Engineer: The target is a ParB/Sulfiredoxin domain-containing protein from Chitinophagaceae.

Target sequence: MLKIISKENLATFIVENEIALIPTHAKLSLPIINRMYRKMSAGIRFPAIKVEGRLICDGHHRYLASLLAKFPLERIPGMITSATSGVQWTSVCFEETDWDTSEEINFLNAQDAEYNNIDIAELAVLLQ

Starting nanobody, numbered sequentially: EVQLVESGGGLVQPGGSLRLSCAASGRTSNVLYMGWYRQAPGKGRELVAGISSEDDNTGYADSVKGRFTISRDNAKNTLYLQMNSLRPEDTAVYYCAFRIGVYTPSGFTIEIYWGQGTLVTVSS

The two are predicted to dock like this:
């Protein structure tokens, strides 16, 4: 189990593993993947991802985090549009930039705590 | 099915020490996180210390940092809580809990297993 997900170890993981689902986004945020990975490693549950065929419609960050944490997520049917197309995982750009602000991170932590029926103080201990 | 049994509680004077143990038996594969909770009379249950199964990373509530130390012995499936510099406000029933990943036909879920609790009383 990795302590932190880097571009390097994620790229290695992608090359060495046969990833079943196909991304529909060309860019993902590495800090978001890391936050979800740490939460899953501590046993925090996340909602199902949305899938159509083999295409990920929603939940790219948590899907990758779930593979790394060995924490399978539920799948429910998603919808694709005429603009939706698959890309190769090897062509996805994993950005170092955090797409979430501090305020958004606090909001998401509150949502995750509510989804898991724990209070925010408990989540804070779990994530240390 | 996992069964957790706490021990080590008792009456101690302020400033004293106690060591709690939590013995786990049954299906202990895929434990993700282990923690000590406490519940004082008239208060909610609080997570005071926890340890991650994969890397032994630990976390503590602010009220116990520097005084309590969580540890485990993987060979014995036992979780420990060393409590030093005890204060009257530490008086509570202490519970251990394991968060376990479970594969079911409907998917993967997290189950939390609780012990019966052990009473710690800090009083002169």
């Amino acid at each position: 189990m990795l302590k932190i997900i880097s571009k390097e170890n994620l790229a290695t993981f992608i090359v060495e593993n046969e990833i079943a689902l196909i991304p529909t986004h060309a860019k993902l945020s590495l800090p978001i993947i890391n936050r979800m990975y740490r939460k899953m490693s501590a046993g925090i549950r996340f909602p199902a991802i949305k899938v159509e065929g083999r295409l990920i419609c929603d939940g790219h960050h948590r899907y990758l985090a779930s593979l790394l944490a060995k924490f399978p997520l539920e799948r429910i049917p998603g919808m694709i549009t005429s603009a939706t197309s698959g890309v190769q995982w090897t062509s996805v750009c994993f950005e170092e930039t955090d797409w979430d602000t501090s305020e958004e991170i606090n909001f998401l932590n509150a949502q995750d705590a509510e989804y898991n029926n724990i209070d925010i103080a408990e989540l804070a201990v779990l994530l240390q | 099915e996992v069964q957790l049994v706490e021990s080590g509680g008792g009456l101690v004077q302020p400033g004293g020490s106690l060591r709690l143990s939590c013995a786990a038996s049954g299906r202990t594969s895929n434990v993700l996180y282990m923690g000590w909770y406490r519940q004082a009379p008239g208060k909610g249950r609080e997570l005071v210390a926890g340890i991650s199964s994969e890397d032994d990373n630990t976390g503590y509530a602010d009220s116990v940092k520097g005084r309590f130390t969580i540890s485990r012995d993987n060979a014995k499936n036992t979780l420990y809580l060393q409590m030093n510099s005890l204060r009257p406000e530490d008086t509570a029933v202490y519970y251990c809990a394991f968060r376990i990943g479970v594969y079911t036909p409907s998917g993967f879920t997290i189950e939390i297993y609780w012990g019966q609790g052990t009473l710690v009383t800090v009083s002169s």

Analyst: All structures and binding effects discussed here are computed, and none has been measured.

Engineer: The first trial is Y33T, in the binder's CDR1. The tyrosine rests against the target's A42 and L126.

Analyst: That gives a large predicted loss. Threonine still touches both residues, but it probably fills the space between them less well than a ring.

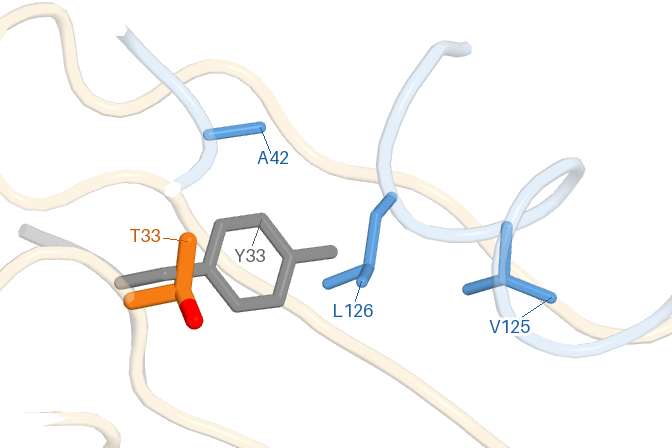
Y33T beside target A42, V125 and L126, with the old side chain gray, the new one orange and target residues blue. Only one of the repeated predictions is pictured each time, with dashes for its possible hydrogen bonds; only those that persist from model to model count as bonds in the text.

Engineer: What about L32V next door? The leucine lies against target G43 and F71.

Analyst: The predicted loss is large, and no reliable binding arrangement emerges. Valine branches right beside the backbone, which may suit this loop poorly.

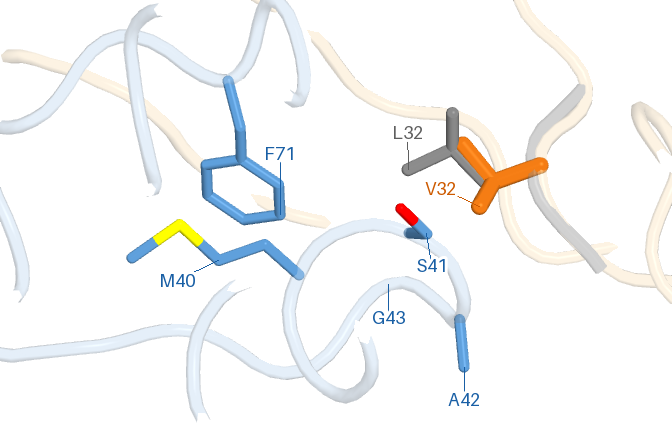
L32V overlaid on the parent's pose, near target G43 and F71.

Engineer: G50F puts a ring in CDR2, where the glycine only grazes target V125.

Analyst: It brings a large predicted loss, with the binder's placement uncertain. There may be no room for a ring so close to the target's helix.

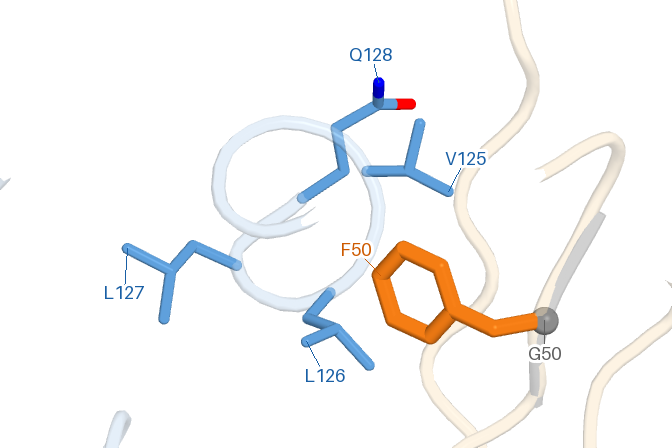
G50F overlaid on the parent's pose, near target V125 and L126.

Engineer: In CDR3, G107 makes no lasting contact with the target. How does G107R fare?

Analyst: It comes out as a predicted loss. The arginine forms a salt bridge with target E74, and binder Y103 gains a hydrogen bond to the backbone of target K70, so the contacts don't explain the result. Perhaps the loop needs glycine's flexibility.

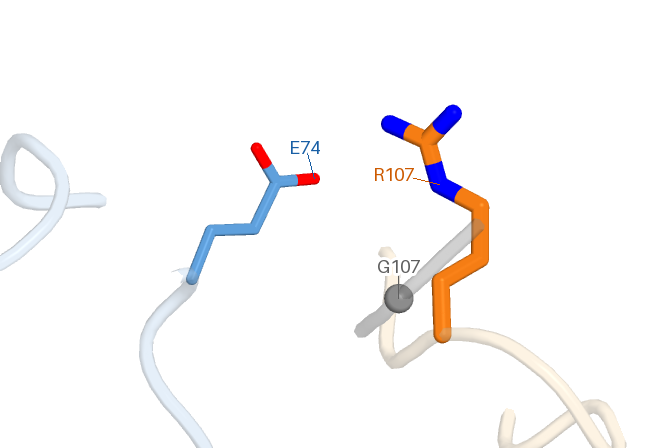
G107R with target E74.

Engineer: R99F is also in CDR3. The arginine hydrogen-bonds to the backbone of target G43.

Analyst: A large predicted loss follows, without a dependable pose. Phenylalanine cannot donate that bond, and it removes a positive charge near target E122. Either could matter.

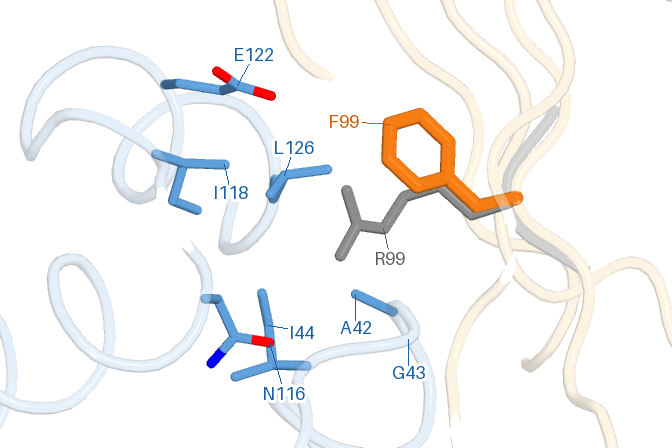
R99F overlaid on the parent's pose, near target G43, I118 and E122.

Engineer: Y33F keeps the ring that meets target A42 and L126 but drops the hydroxyl.

Analyst: The result is a large predicted loss, and the binder finds no clear placement. Since threonine also fares badly, both ring and hydroxyl seem to count, though the tyrosine's target contacts don't reveal the hydroxyl's role.

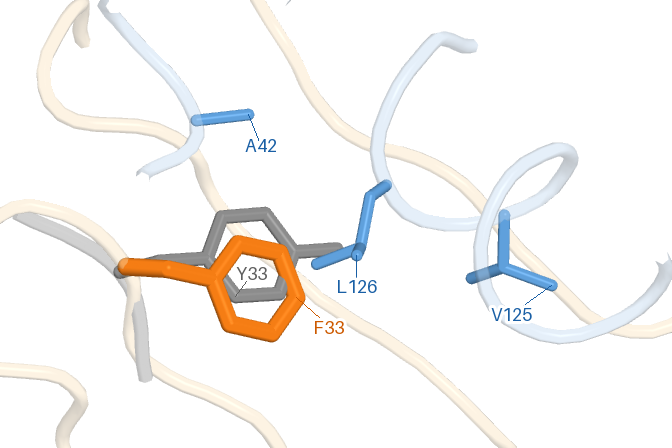
Y33F with target A42, V125 and L126.

Engineer: And S52I, in CDR2? The serine just brushes target S41.

Analyst: This is a predicted gain, and it becomes the parent. Isoleucine sits against S41 and A42, probably covering helix surface that the small serine left open. Nearby, binder E54 trades its contact with target M1 for a salt bridge with K3. Binder D55 now touches M1 and forms a backbone-to-backbone hydrogen bond with it. These shifts may contribute.

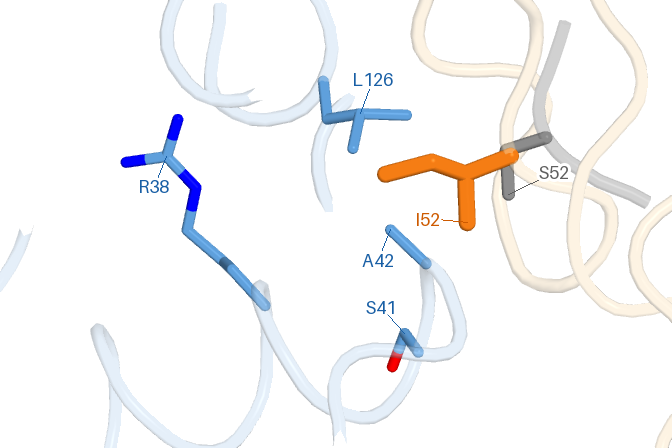
S52I with target R38, S41 and A42.

Engineer: On that parent, L32N replaces the leucine touching target G43 and F71 with a polar residue.

Analyst: Predicted binding is about level, so the leucine stays. Asparagine keeps G43 and lets go of F71, suggesting that leucine's hydrophobic contact is dispensable. Like leucine, it branches farther out than valine, which may be why it is tolerated.

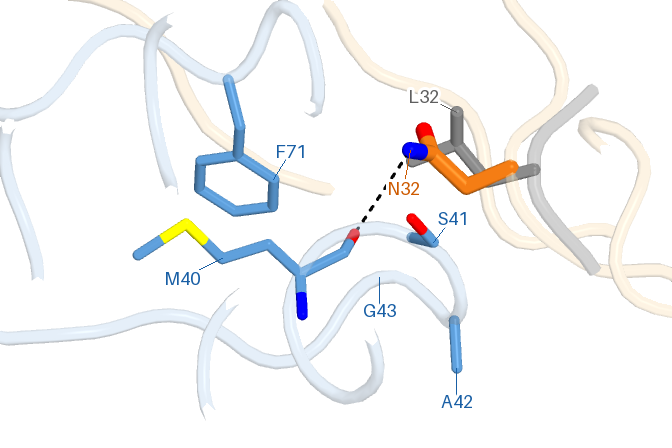
L32N with target G43 and F71.

Engineer: Next is R99Y. In the current parent, the arginine forms a salt bridge with target E122.

Analyst: The models give a large predicted loss and no trustworthy pose. Tyrosine fares badly just as phenylalanine does, so this position likely needs arginine's charge or flexible reach.

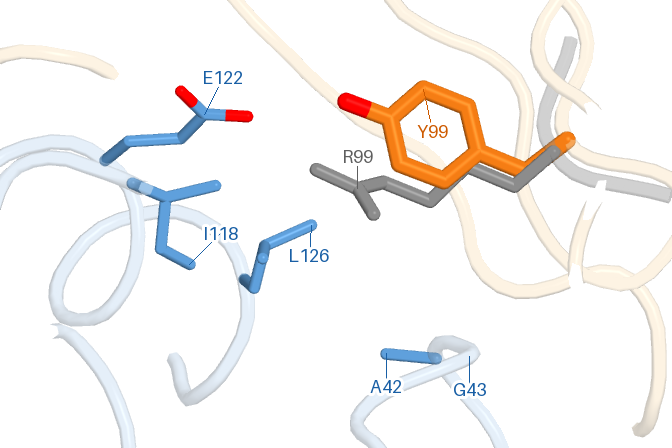
R99Y overlaid on the parent's pose, near target G43 and E122.

Engineer: T58D adds a negative charge to CDR2, where the threonine hardly meets target Q128.

Analyst: The prediction is essentially unchanged, and the parent stands. Aspartate is equally peripheral, so this side chain probably contributes little to the interface.

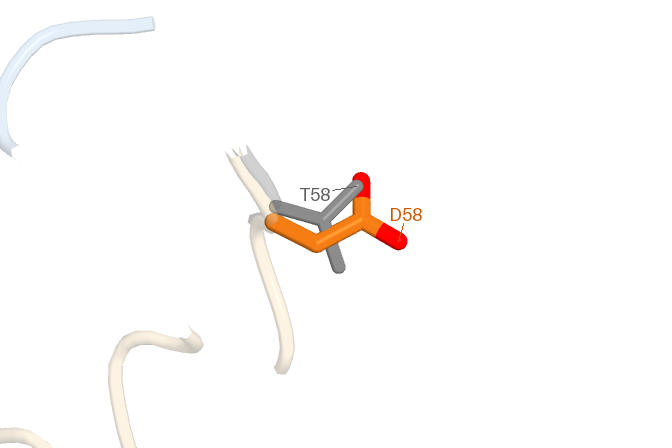
T58D, with no target residue close enough to be drawn.

Engineer: What does I110V do? This CDR3 isoleucine nestles against target G43, R45 and F71.

Analyst: It yields a predicted gain and joins S52I in the parent. Valine touches the same three residues, so the contacts offer no explanation. Having one carbon fewer may ease a tight fit.

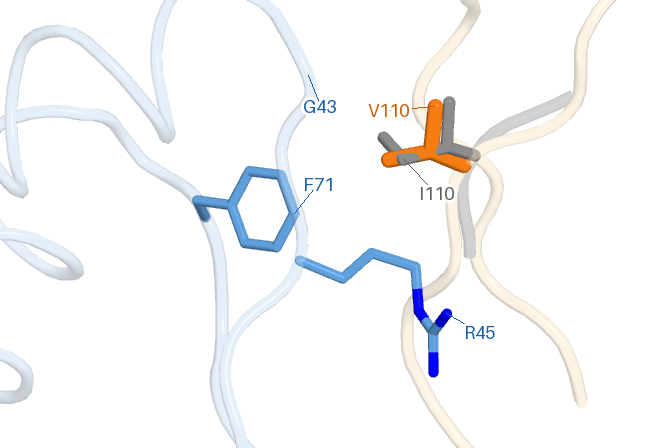
I110V with target G43, R45 and F71.

Engineer: G59N adds a side chain in CDR2, where glycine skims target V125 and Q128.

Analyst: There is no appreciable predicted difference, and the change is not kept. Asparagine contacts V125 and L126 and hydrogen-bonds to the L126 backbone, while binder K65 gains a bond to target Q128. However, binder N57 and Y60 lose their hydrogen bonds to Q128, so the exchanges plausibly cancel.

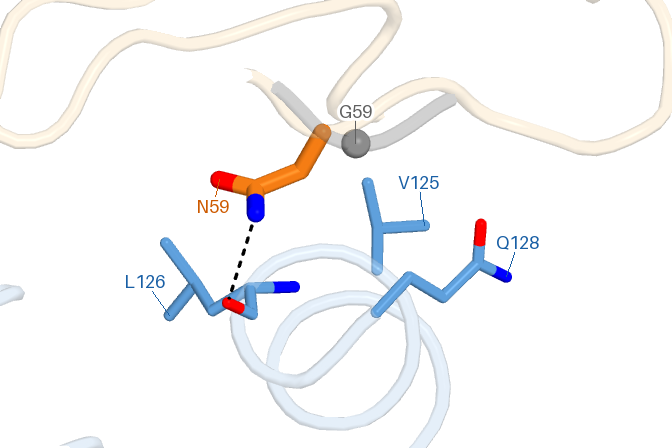
G59N with target V125, L126 and Q128.

Engineer: L32Y swaps the leucine against target G43 and F71 for an aromatic residue.

Analyst: A predicted gain results, and the parent takes it on. Tyrosine keeps both contacts, adds target S41 and hydrogen-bonds to the backbone of K70, although binder Y103 loses touch with target P72. A long ring with a polar tip seems to bridge the target's helix and loop in a way leucine, asparagine and valine cannot.

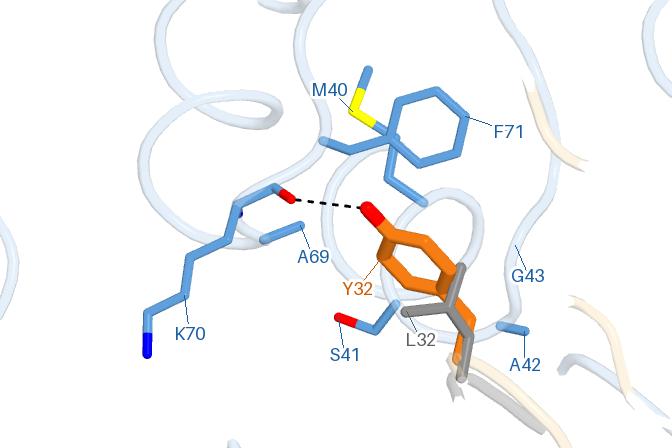
L32Y with target S41, G43, K70 and F71.

Engineer: How about G59D, at the glycine lightly touching target V125 and Q128?

Analyst: Here the predicted loss is large, and the binding arrangement becomes uncertain. Similarly sized asparagine is tolerated, so charge is the likely cause. A carboxylate may sit poorly against hydrophobic V125 and L126, close to the negatively charged end of the target chain.

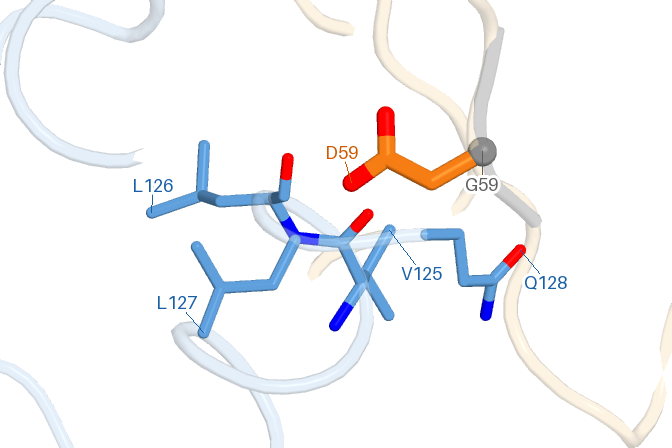
G59D overlaid on the parent's pose, near target V125, L126 and Q128.

Engineer: And G59N with Y32 now in place? The glycine still makes only faint contact with target V125 and Q128.

Analyst: Predicted binding holds roughly steady, so glycine remains. Asparagine leans on V125 and L126. Binder D55 gains a hydrogen bond to the backbone of target L2, and binder R99 touches target G43. In return, D55 stops resting on target K3, and binder N57 loses its bond to target Q128. Again the contacts appear to be traded with no net benefit.

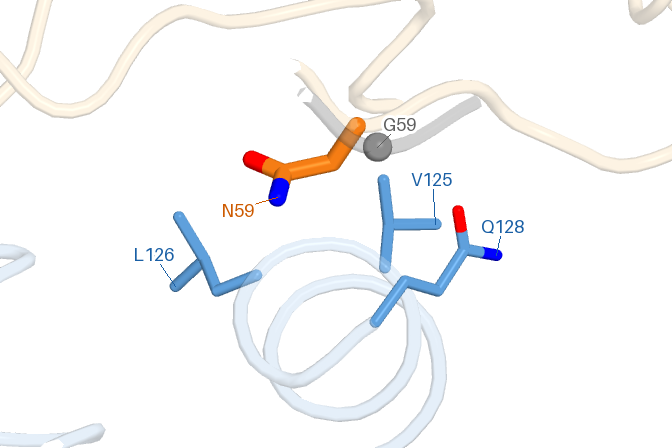
G59N with target V125, L126 and Q128.

Engineer: Which design is best overall?

Analyst: L32Y/S52I/I110V, which shows a large predicted gain over the start and a confidently modelled interface.

Final sequence: EVQLVESGGGLVQPGGSLRLSCAASGRTSNVYYMGWYRQAPGKGRELVAGIISEDDNTGYADSVKGRFTISRDNAKNTLYLQMNSLRPEDTAVYYCAFRIGVYTPSGFTVEIYWGQGTLVTVSS

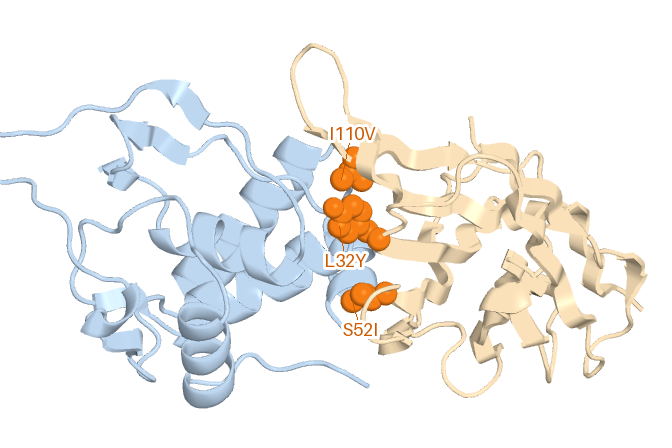
The final complex, with the target pale blue, the binder pale orange and side chains that differ from the start as orange spheres.

Engineer: So what does this target want from a binder?

Analyst: The predictions favor close coverage of the target's S41 to G43 and F71. On the binder, that means tyrosine at 32, also bonding to the target's K70 backbone, isoleucine at 52 and a compact valine at 110. Tyrosine at 33 links target A42 with L126, and arginine at 99 pairs with target E122.

Several untested binder positions also carry the modelled interface. Framework Y37 and L47 meet the helix bearing target E122, F108 covers target F71 and P72, and D55, N57 and Y60 hold the target's chain ends.

The predictions argue against threonine or phenylalanine at binder position 33, valine at 32, aromatics at 99, phenylalanine at 50, aspartate at 59 and arginine at 107. They favor fit over extra contacts, since even a new salt bridge can accompany a predicted loss.